Side-chain changes in a minibinder against a SnoaL-like protein

The target is a bacterial SnoaL-like domain-containing protein.

Target sequence: MTLTLQEMSDRFEIQDLIVGYCYAVDTRDWDALDRYFTEDAVIDYSEMVGVVGGLAEIKSFLAESLTLILAFQHAVSTTQYQIAGDRAKTKTACYNPMTVSNGETADTLVFGLWYHHDFVRTGQGWKISRLYEQKCYRINVPDWLAAQLPA

Starting binder sequence: GKARRKRLLKERKRLYDLMLDTRIKLFQAWQRYLKAKHQLKLLKKAGKMDPLEAEVKQSKKDIKKYKKKAKKLAKKLKKVMAQIAEVQAALDA

Co-folded model of the target and the binder:
């Protein structure tokens, strides 16, 4: 089976959005997020951290709440694509190790999750219209942090 | 000397504990705010929005309060950590 040039182009552009979001968060480049999302996008972190909102609100939440995290990476990999015309959906595996601090000590923990993205093709190319993080697993979450997260 | 260093380390620990508590409260205020705001949006002017509007208002005030407190604590920690480094350098010499 051979993908068409359009199908290949669409898959690469969509992959760049998924990777771009992760890189922006990992490097705390909150302004970069504006390039990846539609104006009315919904970002749903409800399962992982108990919040859901639009881009502007989520940017402020990330900037103010991730100060406890010393370092993290969102490693995305296996992606399933469903592309139909000017709309697309993806499901992407994400391995998210991070180091958090209580000030005196640091702990390394992992969030395992599935990204569900909805996309729309706009006059400026593909954009993310919805991001939903589906919880898969957590490893080594310290008690003080675990108490703040959804069950 | 060594007595001053001990006092500074105690103050650093106190400030770390306060900062962690403050950041947790800020995180909780964000959770409350975004949850309430999202539910209000879904209800789209249903007649039962008064408790949600009050919760949005209060949680937003709490965000502002704990953000300001975290900022002040960060300044105090930076000062204490600089003083610890100064005393440690003197002890090492």
């Amino acid at each position: 089976m051979t993908l068409t040039l359009q199908e290949m182009s669409d898959r690469f552009e969509i992959q760049d959005l998924i990777v771009g979001y992760c890189y922006a968060v990992d490097t705390r480049d909150w302004d970069a997020l504006d390039r990846y999302f539609t104006e009315d996008a919904v970002i749903d972190y409800s399962e992982m951290v108990g919040v859901v909102g639009g881009l502007a609100e989520i940017k402020s939440f990330l900037a103010e709440s991730l100060t406890l995290i010393l370092a993290f990476q969102h490693a995305v990999s296996t992606t399933q694509y469903q592309i139909a015309g000017d709309r697309a959906k993806t499901k992407t595996a994400c391995y998210n190790p991070m180091t958090v601090s209580n000030g005196e000590t640091a702990d390394t923990l992992v969030f395992g999750l599935w990204y569900h993205h909805d996309f729309v093709r706009t006059g400026q190319g593909w954009k993310i219209s919805r991001l939903y993080e589906q919880k898969c697993y957590r490893i080594n979450v310290p008690d003080w942090l675990a108490a703040q997260l959804p069950a | 000397g060594k007595a001053r260093r001990k006092r500074l380390l105690k103050e650093r620990k106190r400030l770390y504990d306060l900062m962690l508590d403050t950041r947790i409260k800020l995180f909780q205020a964000w959770q409350r705010y975004l949850k309430a705001k999202h539910q209000l949006k879904l209800l789209k002017k249903a007649g039962k929005m008064d408790p949600l509007e009050a919760e949005v208002k209060q949680s937003k005030k709490d965000i502002k309060k704990y953000k300001k407190k975290a900022k002040k604590l960060a300044k105090k920690l930076k000062k204490v950590m600089a003083q610890i480094a100064e005393v440690q350098a003197a002890l090492d010499a």

All structures and outcomes described here are predictions from a model, and none has been measured in an experiment.

What does R23W do, given that R23, on the binder's first helix, hydrogen-bonds to target T67 and rests against T67 and L68? The mutant scores above the starting design and becomes the parent sequence, the design on which further changes are made. W23 gives up T67, hydrogen-bonds to the backbone of target S65, and lies against S65, L68, W144 and L145. Nearby, binder R12 and Y16 gain hydrogen bonds to the target's backbone, while K13 loses its salt bridge to target E104. A likely reason for the gain is that the indole ring suits this largely nonpolar patch better than a charged group does, and can still donate a hydrogen bond.

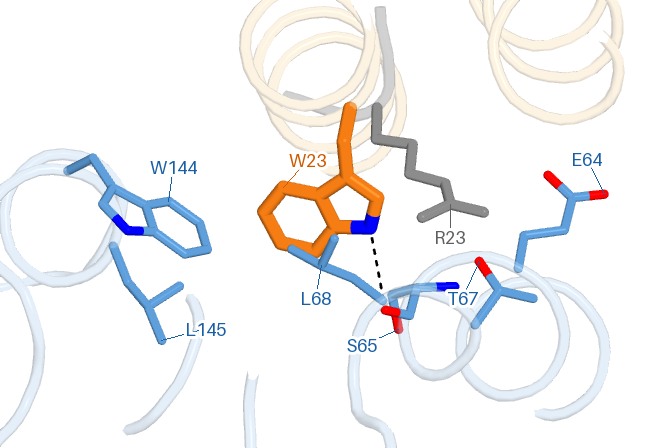
R23W, with the old side chain in gray, the new one in orange, and target E64, S65, T67, L68, W144 and L145 in blue. Each close-up shows one of several predicted models, with close polar atoms joined by dashes; the text counts only contacts that most of the models share.

Binder K37 forms a salt bridge with target E57, so how does K37R compare? Predicted binding is unchanged, and lysine stays. R37 keeps the salt bridge and also leans against E57, which suggests that either positive side chain can serve this carboxylate.

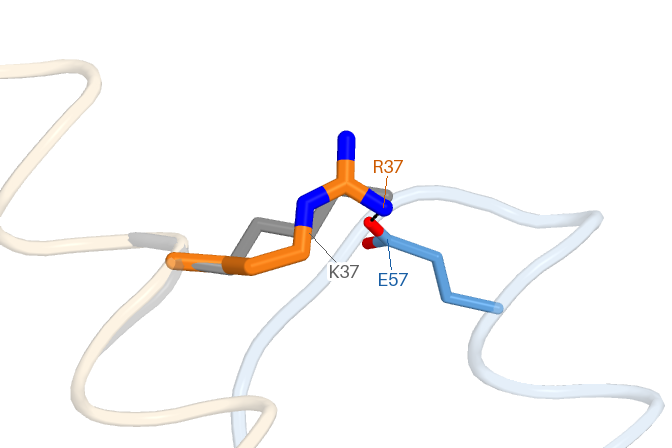
K37R beside target E57.

Does E53D matter, at a binder loop position with no lasting contact with the target? The change is computed to be favorable, and D53 joins W23 in the parent sequence. Aspartate makes no steady contact either, so the interface does not explain the gain. The shorter acidic side chain may suit the loop's shape, but that is conjecture.

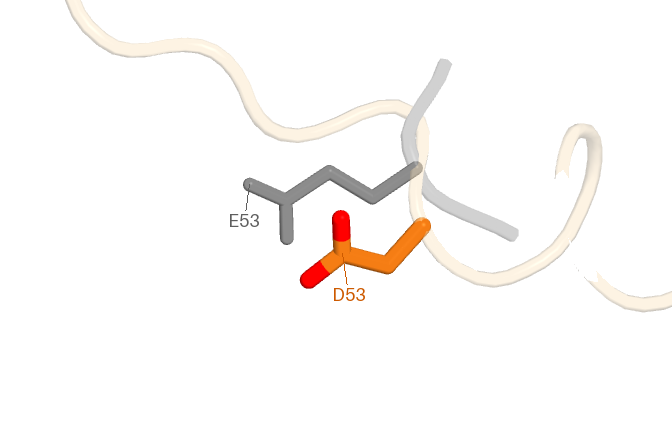
E53D in the binder's loop, with no target residue near enough to draw.

What follows from L20I, where the binder's leucine sits against target W144? The mutant scores about level with the parent sequence and is not kept. The binder is, however, modelled in a different pose, with I20 against target E57. A similar score can thus conceal a different arrangement, even after an exchange between isomers.

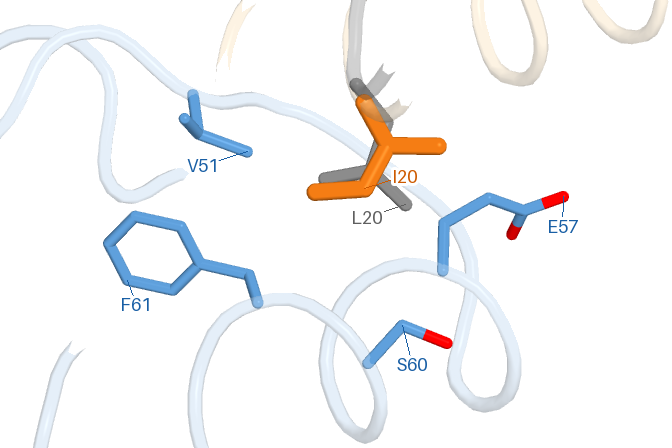
L20I, with the old binder laid onto the new pose and target V51, E57, S60 and F61 drawn.

Binder M19 only grazes target L68, so what is the effect of M19I? The score hardly moves, and methionine remains. Isoleucine brushes L68 just as lightly, so the shape of this nonpolar side chain probably counts for little at such a marginal contact.

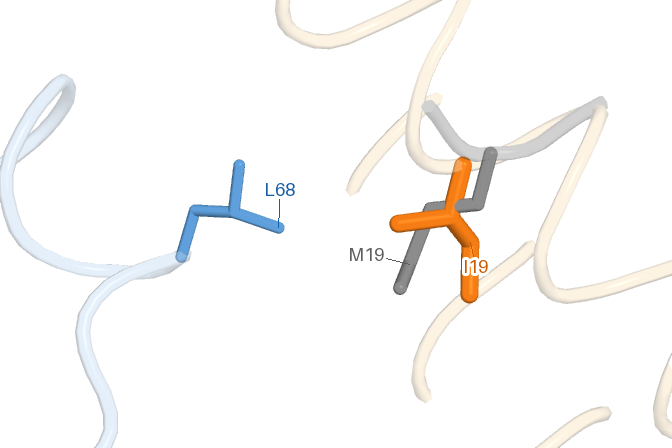
M19I near target L68.

How does K48L fare, replacing a binder loop lysine that has no stable contact with the target? It is computed to be neutral and is left behind. Leucine finds no partner on the target either, and the added nonpolar surface presumably has nothing there to cover.

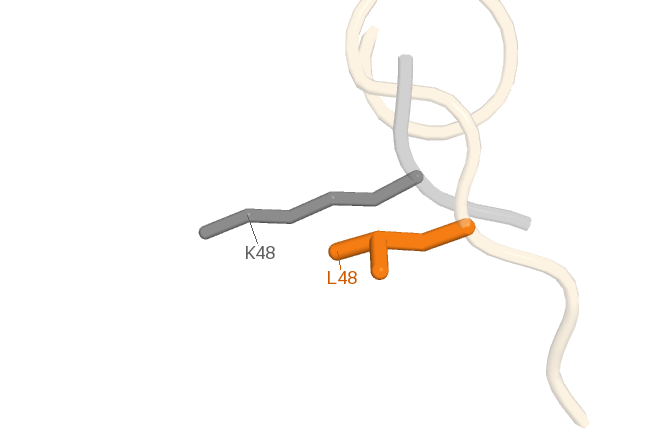
K48L in the binder's loop, with no target residue within drawing distance.

Binder Q31 hydrogen-bonds to the backbone of target V49 and Q148 and lies against V51. What happens with Q31S? Predicted binding stays about the same, and the parent sequence keeps glutamine. The short serine only skims target G50 and V51, and binder F27 loses contact with target V49 and L149. The glutamine's hydrogen bonds apparently bring little net benefit, perhaps because water can satisfy the same groups.

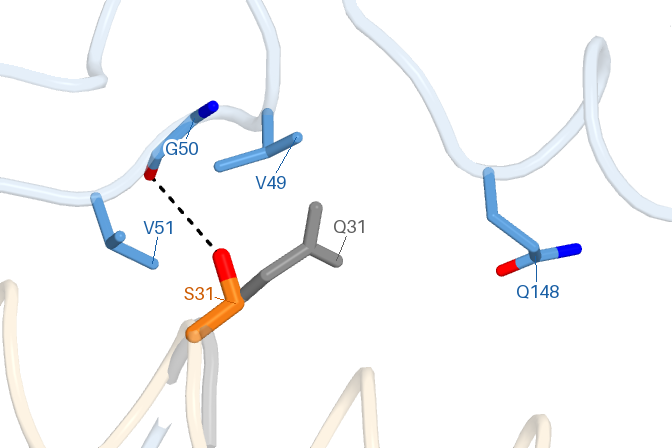
Q31S with target V49, G50, V51 and Q148.

And what of Q31L, which puts a nonpolar side chain in place of the same hydrogen-bonding glutamine? This mutant also scores on a par with the parent sequence and is not adopted. L31 settles against target V51 and F61, binder K35 reaches V51, and binder F27 loses target V49. Since glutamine, serine and leucine fare alike, the position seems tolerant in both size and polarity.

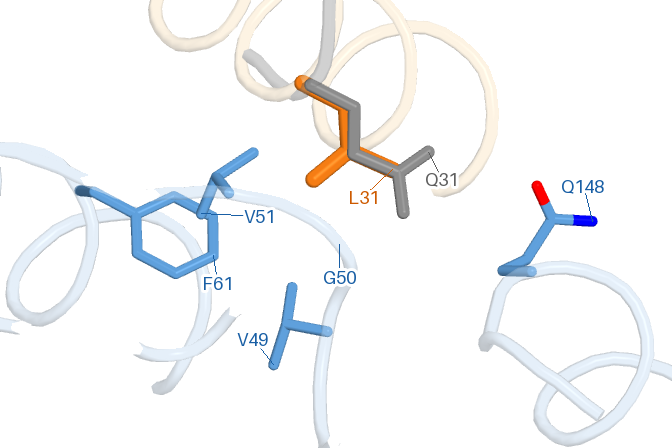
Q31L with target V49, G50, V51, F61 and Q148.

What comes of Q39K, at a site on the binder's first helix that has no regular contact with the target? Predicted binding is improved, and K39 is carried forward with W23 and D53. The lysine itself has no steady partner, but contacts shift farther along the helix. Binder Y16, M19 and L20 now touch target E104, L68 and N102 respectively, while R12 and Y16 lose their hydrogen bonds to the target's backbone. Added positive charge might complement an acidic target from a distance, though the contacts do not establish a cause.

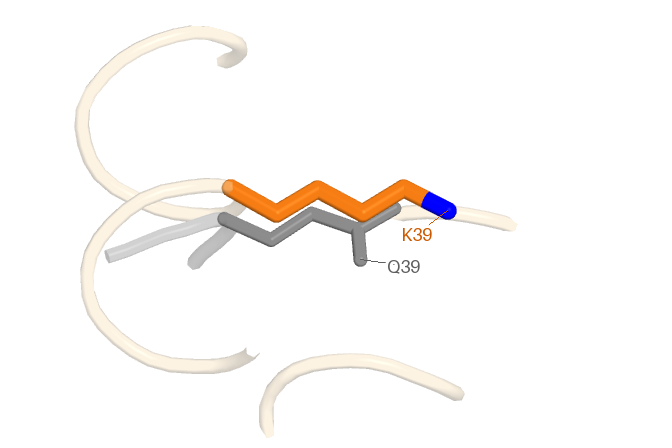
Q39K on the binder's first helix, with no target residue close enough to show.

Binder K41 makes only glancing contact with target V42, so how does K41Y turn out? It scores far below the parent sequence and is dropped. Y41 holds no steady contact, and the contacts that binder Y16, M19 and L20 gained with Q39K give way to the earlier backbone hydrogen bonds. Losing a positive charge in this part of the helix may contribute, but the contacts alone do not account for so large a fall.

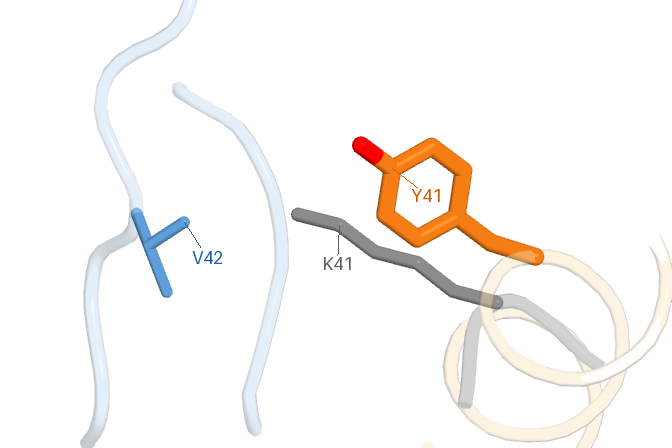
K41Y near target V42.

Does Q28N make a difference, shortening a binder side chain that hydrogen-bonds to target Q148? By the score the two are equivalent, and Q28 is retained. Asparagine also hydrogen-bonds to Q148, so an amide of either length appears able to reach it.

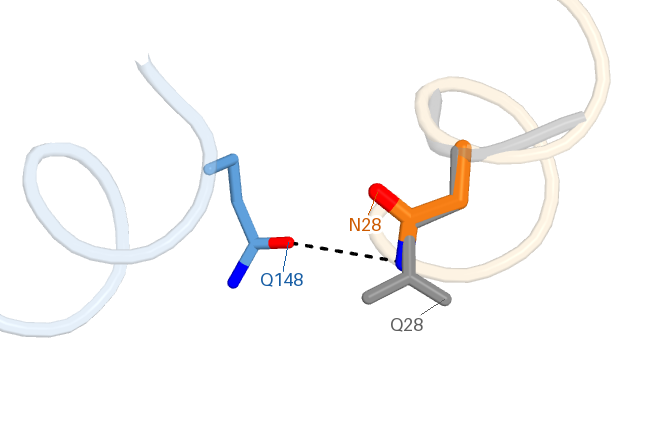
Q28N beside target Q148.

What about I63A, on the binder's second helix, where isoleucine has no persistent contact with the target? The change is computed to be strongly unfavorable, and I63 stays. The model can no longer place the binder on the target with confidence. One plausible explanation is that isoleucine helps the binder's helices fit together, and that the much smaller alanine weakens the support behind the binding face.

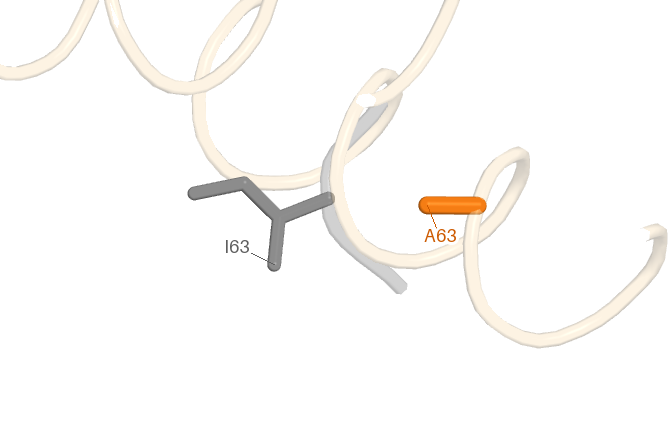
I63A, with the mutant laid onto the parent sequence's pose and no target residue near enough to draw.

Binder A3 lies at the start of the first helix without a steady target partner. What does A3E do? Predicted binding is essentially unaltered, so the change is not taken up. Glutamate does not engage the target either, and this end of the helix probably has room for a charge.

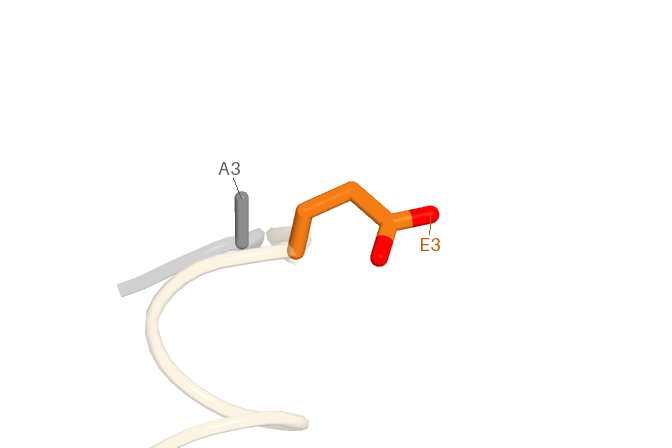
A3E on the binder's first helix, with no target residue within drawing distance.

How does Y16W compare, enlarging a binder ring that rests on target G103 and E104? The mutant is inferior by the score and is set aside. W16 spreads over target L68, S101, N102 and G103. Binder R12 and W23 gain contacts too, but M19, L20 and L26 lose theirs with target L68, N102 and E64 respectively. The bulkier ring may be displacing its neighbors from useful positions.

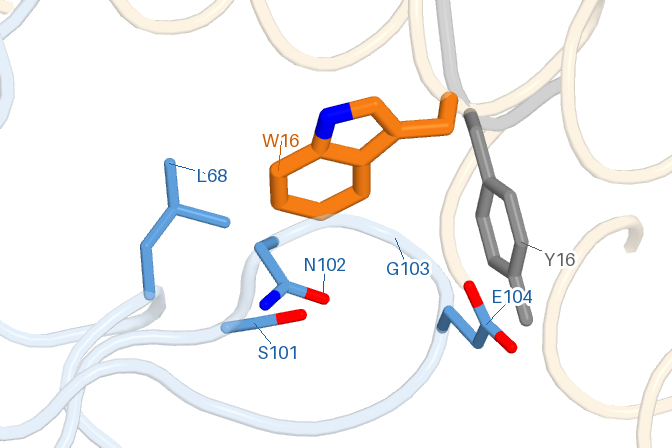
Y16W with target L68, S101, N102, G103 and E104.

What if the same tyrosine, against target G103 and E104, is instead changed by Y16R? The result is a tie with the parent sequence, which keeps Y16. R16 lies against G103 and hydrogen-bonds to its backbone, binder W23 gains contact with target S65, and no contacts are lost elsewhere. Position 16 therefore seems not to need an aromatic ring, and a flexible side chain may fit this target loop more easily than a broad, rigid indole.

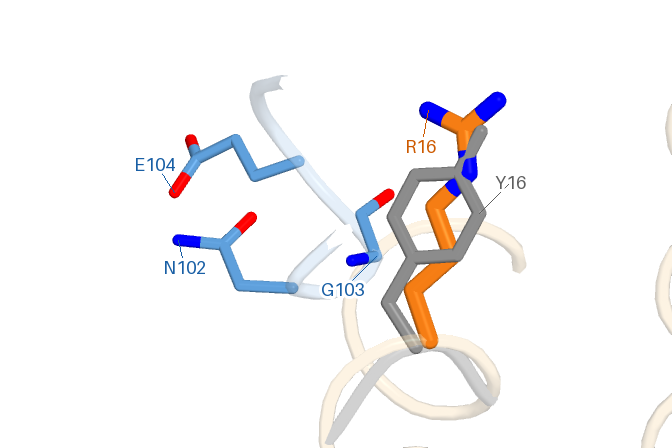
Y16R with target N102, G103 and E104.

Binder W30 lies against target S60, F61 and E64 and hydrogen-bonds to E64. What is the result of W30K? Predicted binding is sharply reduced, and tryptophan is kept. No reliable pose emerges for the mutant. Although lysine could in principle pair with E64, it probably cannot replace the wide, flat surface that tryptophan lays on this target helix.

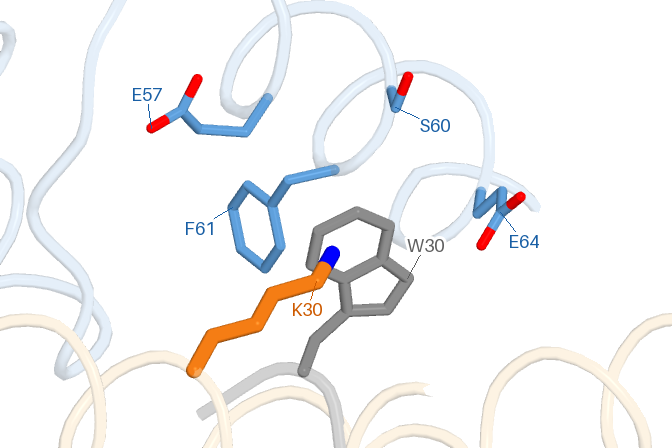
W30K, with the mutant laid onto the parent sequence's pose and target E57, S60, F61 and E64 drawn.

What does L34F bring, where the binder's leucine nestles against target V51, E57 and F61? The mutant scores below the parent sequence, so L34 remains. F34 keeps those partners and adds target V52, G53 and I58. Elsewhere, binder R12 and Y16 regain hydrogen bonds to the target's backbone, but Y16, L20 and L26 lose contact with target E104, N102 and E64 respectively. The larger ring may shift how the whole helix sits, so that touching more locally comes at a cost overall.

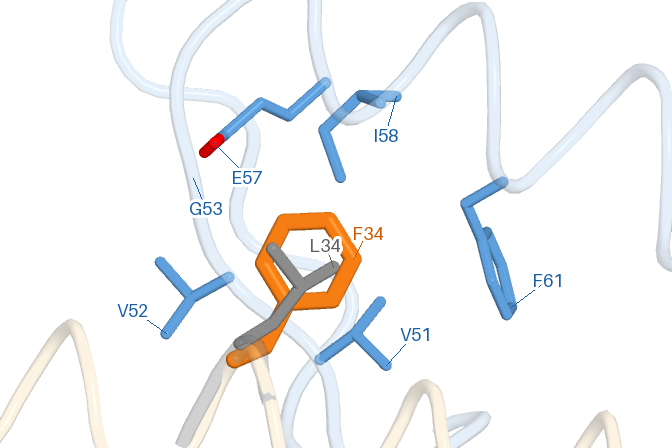
L34F with target V51, V52, G53, E57, I58 and F61.

The best design overall carries R23W+E53D+Q39K. It scores far above the starting design, and its interface is predicted with confidence.

Its sequence is: GKARRKRLLKERKRLYDLMLDTWIKLFQAWQRYLKAKHKLKLLKKAGKMDPLDAEVKQSKKDIKKYKKKAKKLAKKLKKVMAQIAEVQAALDA

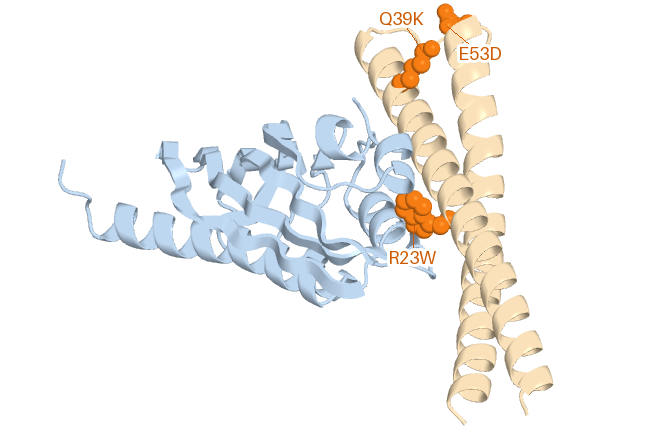
The whole final complex, with the target in pale blue, the binder in pale orange, and the side chains changed by R23W+E53D+Q39K as orange spheres.

Against this target, the predictions favor a long helix with large aromatic side chains at the center of its binding face. The clearest cases are tryptophan at binder position 23, which meets target L68, W144 and L145 and hydrogen-bonds to the backbone of S65, and tryptophan at position 30, which covers target S60, F61 and E64. Between them, binder F27 touches target V49, F61, S65 and Q148, although no mutant tests it. At binder position 34, a medium-sized nonpolar side chain, leucine, is preferred to phenylalanine.

Around this center the predictions allow more freedom. Binder position 37 accepts lysine or arginine opposite target E57, position 28 either amide opposite target Q148, position 16 tyrosine or arginine, and position 31 glutamine, serine or leucine. Away from close contact, they favor D53, K39, K41 and I63 in the binder, for reasons the interface does not reveal. The changes they count against are lysine in place of W30, bulkier rings at 16 and 34, tyrosine at 41, and trimming I63 to alanine.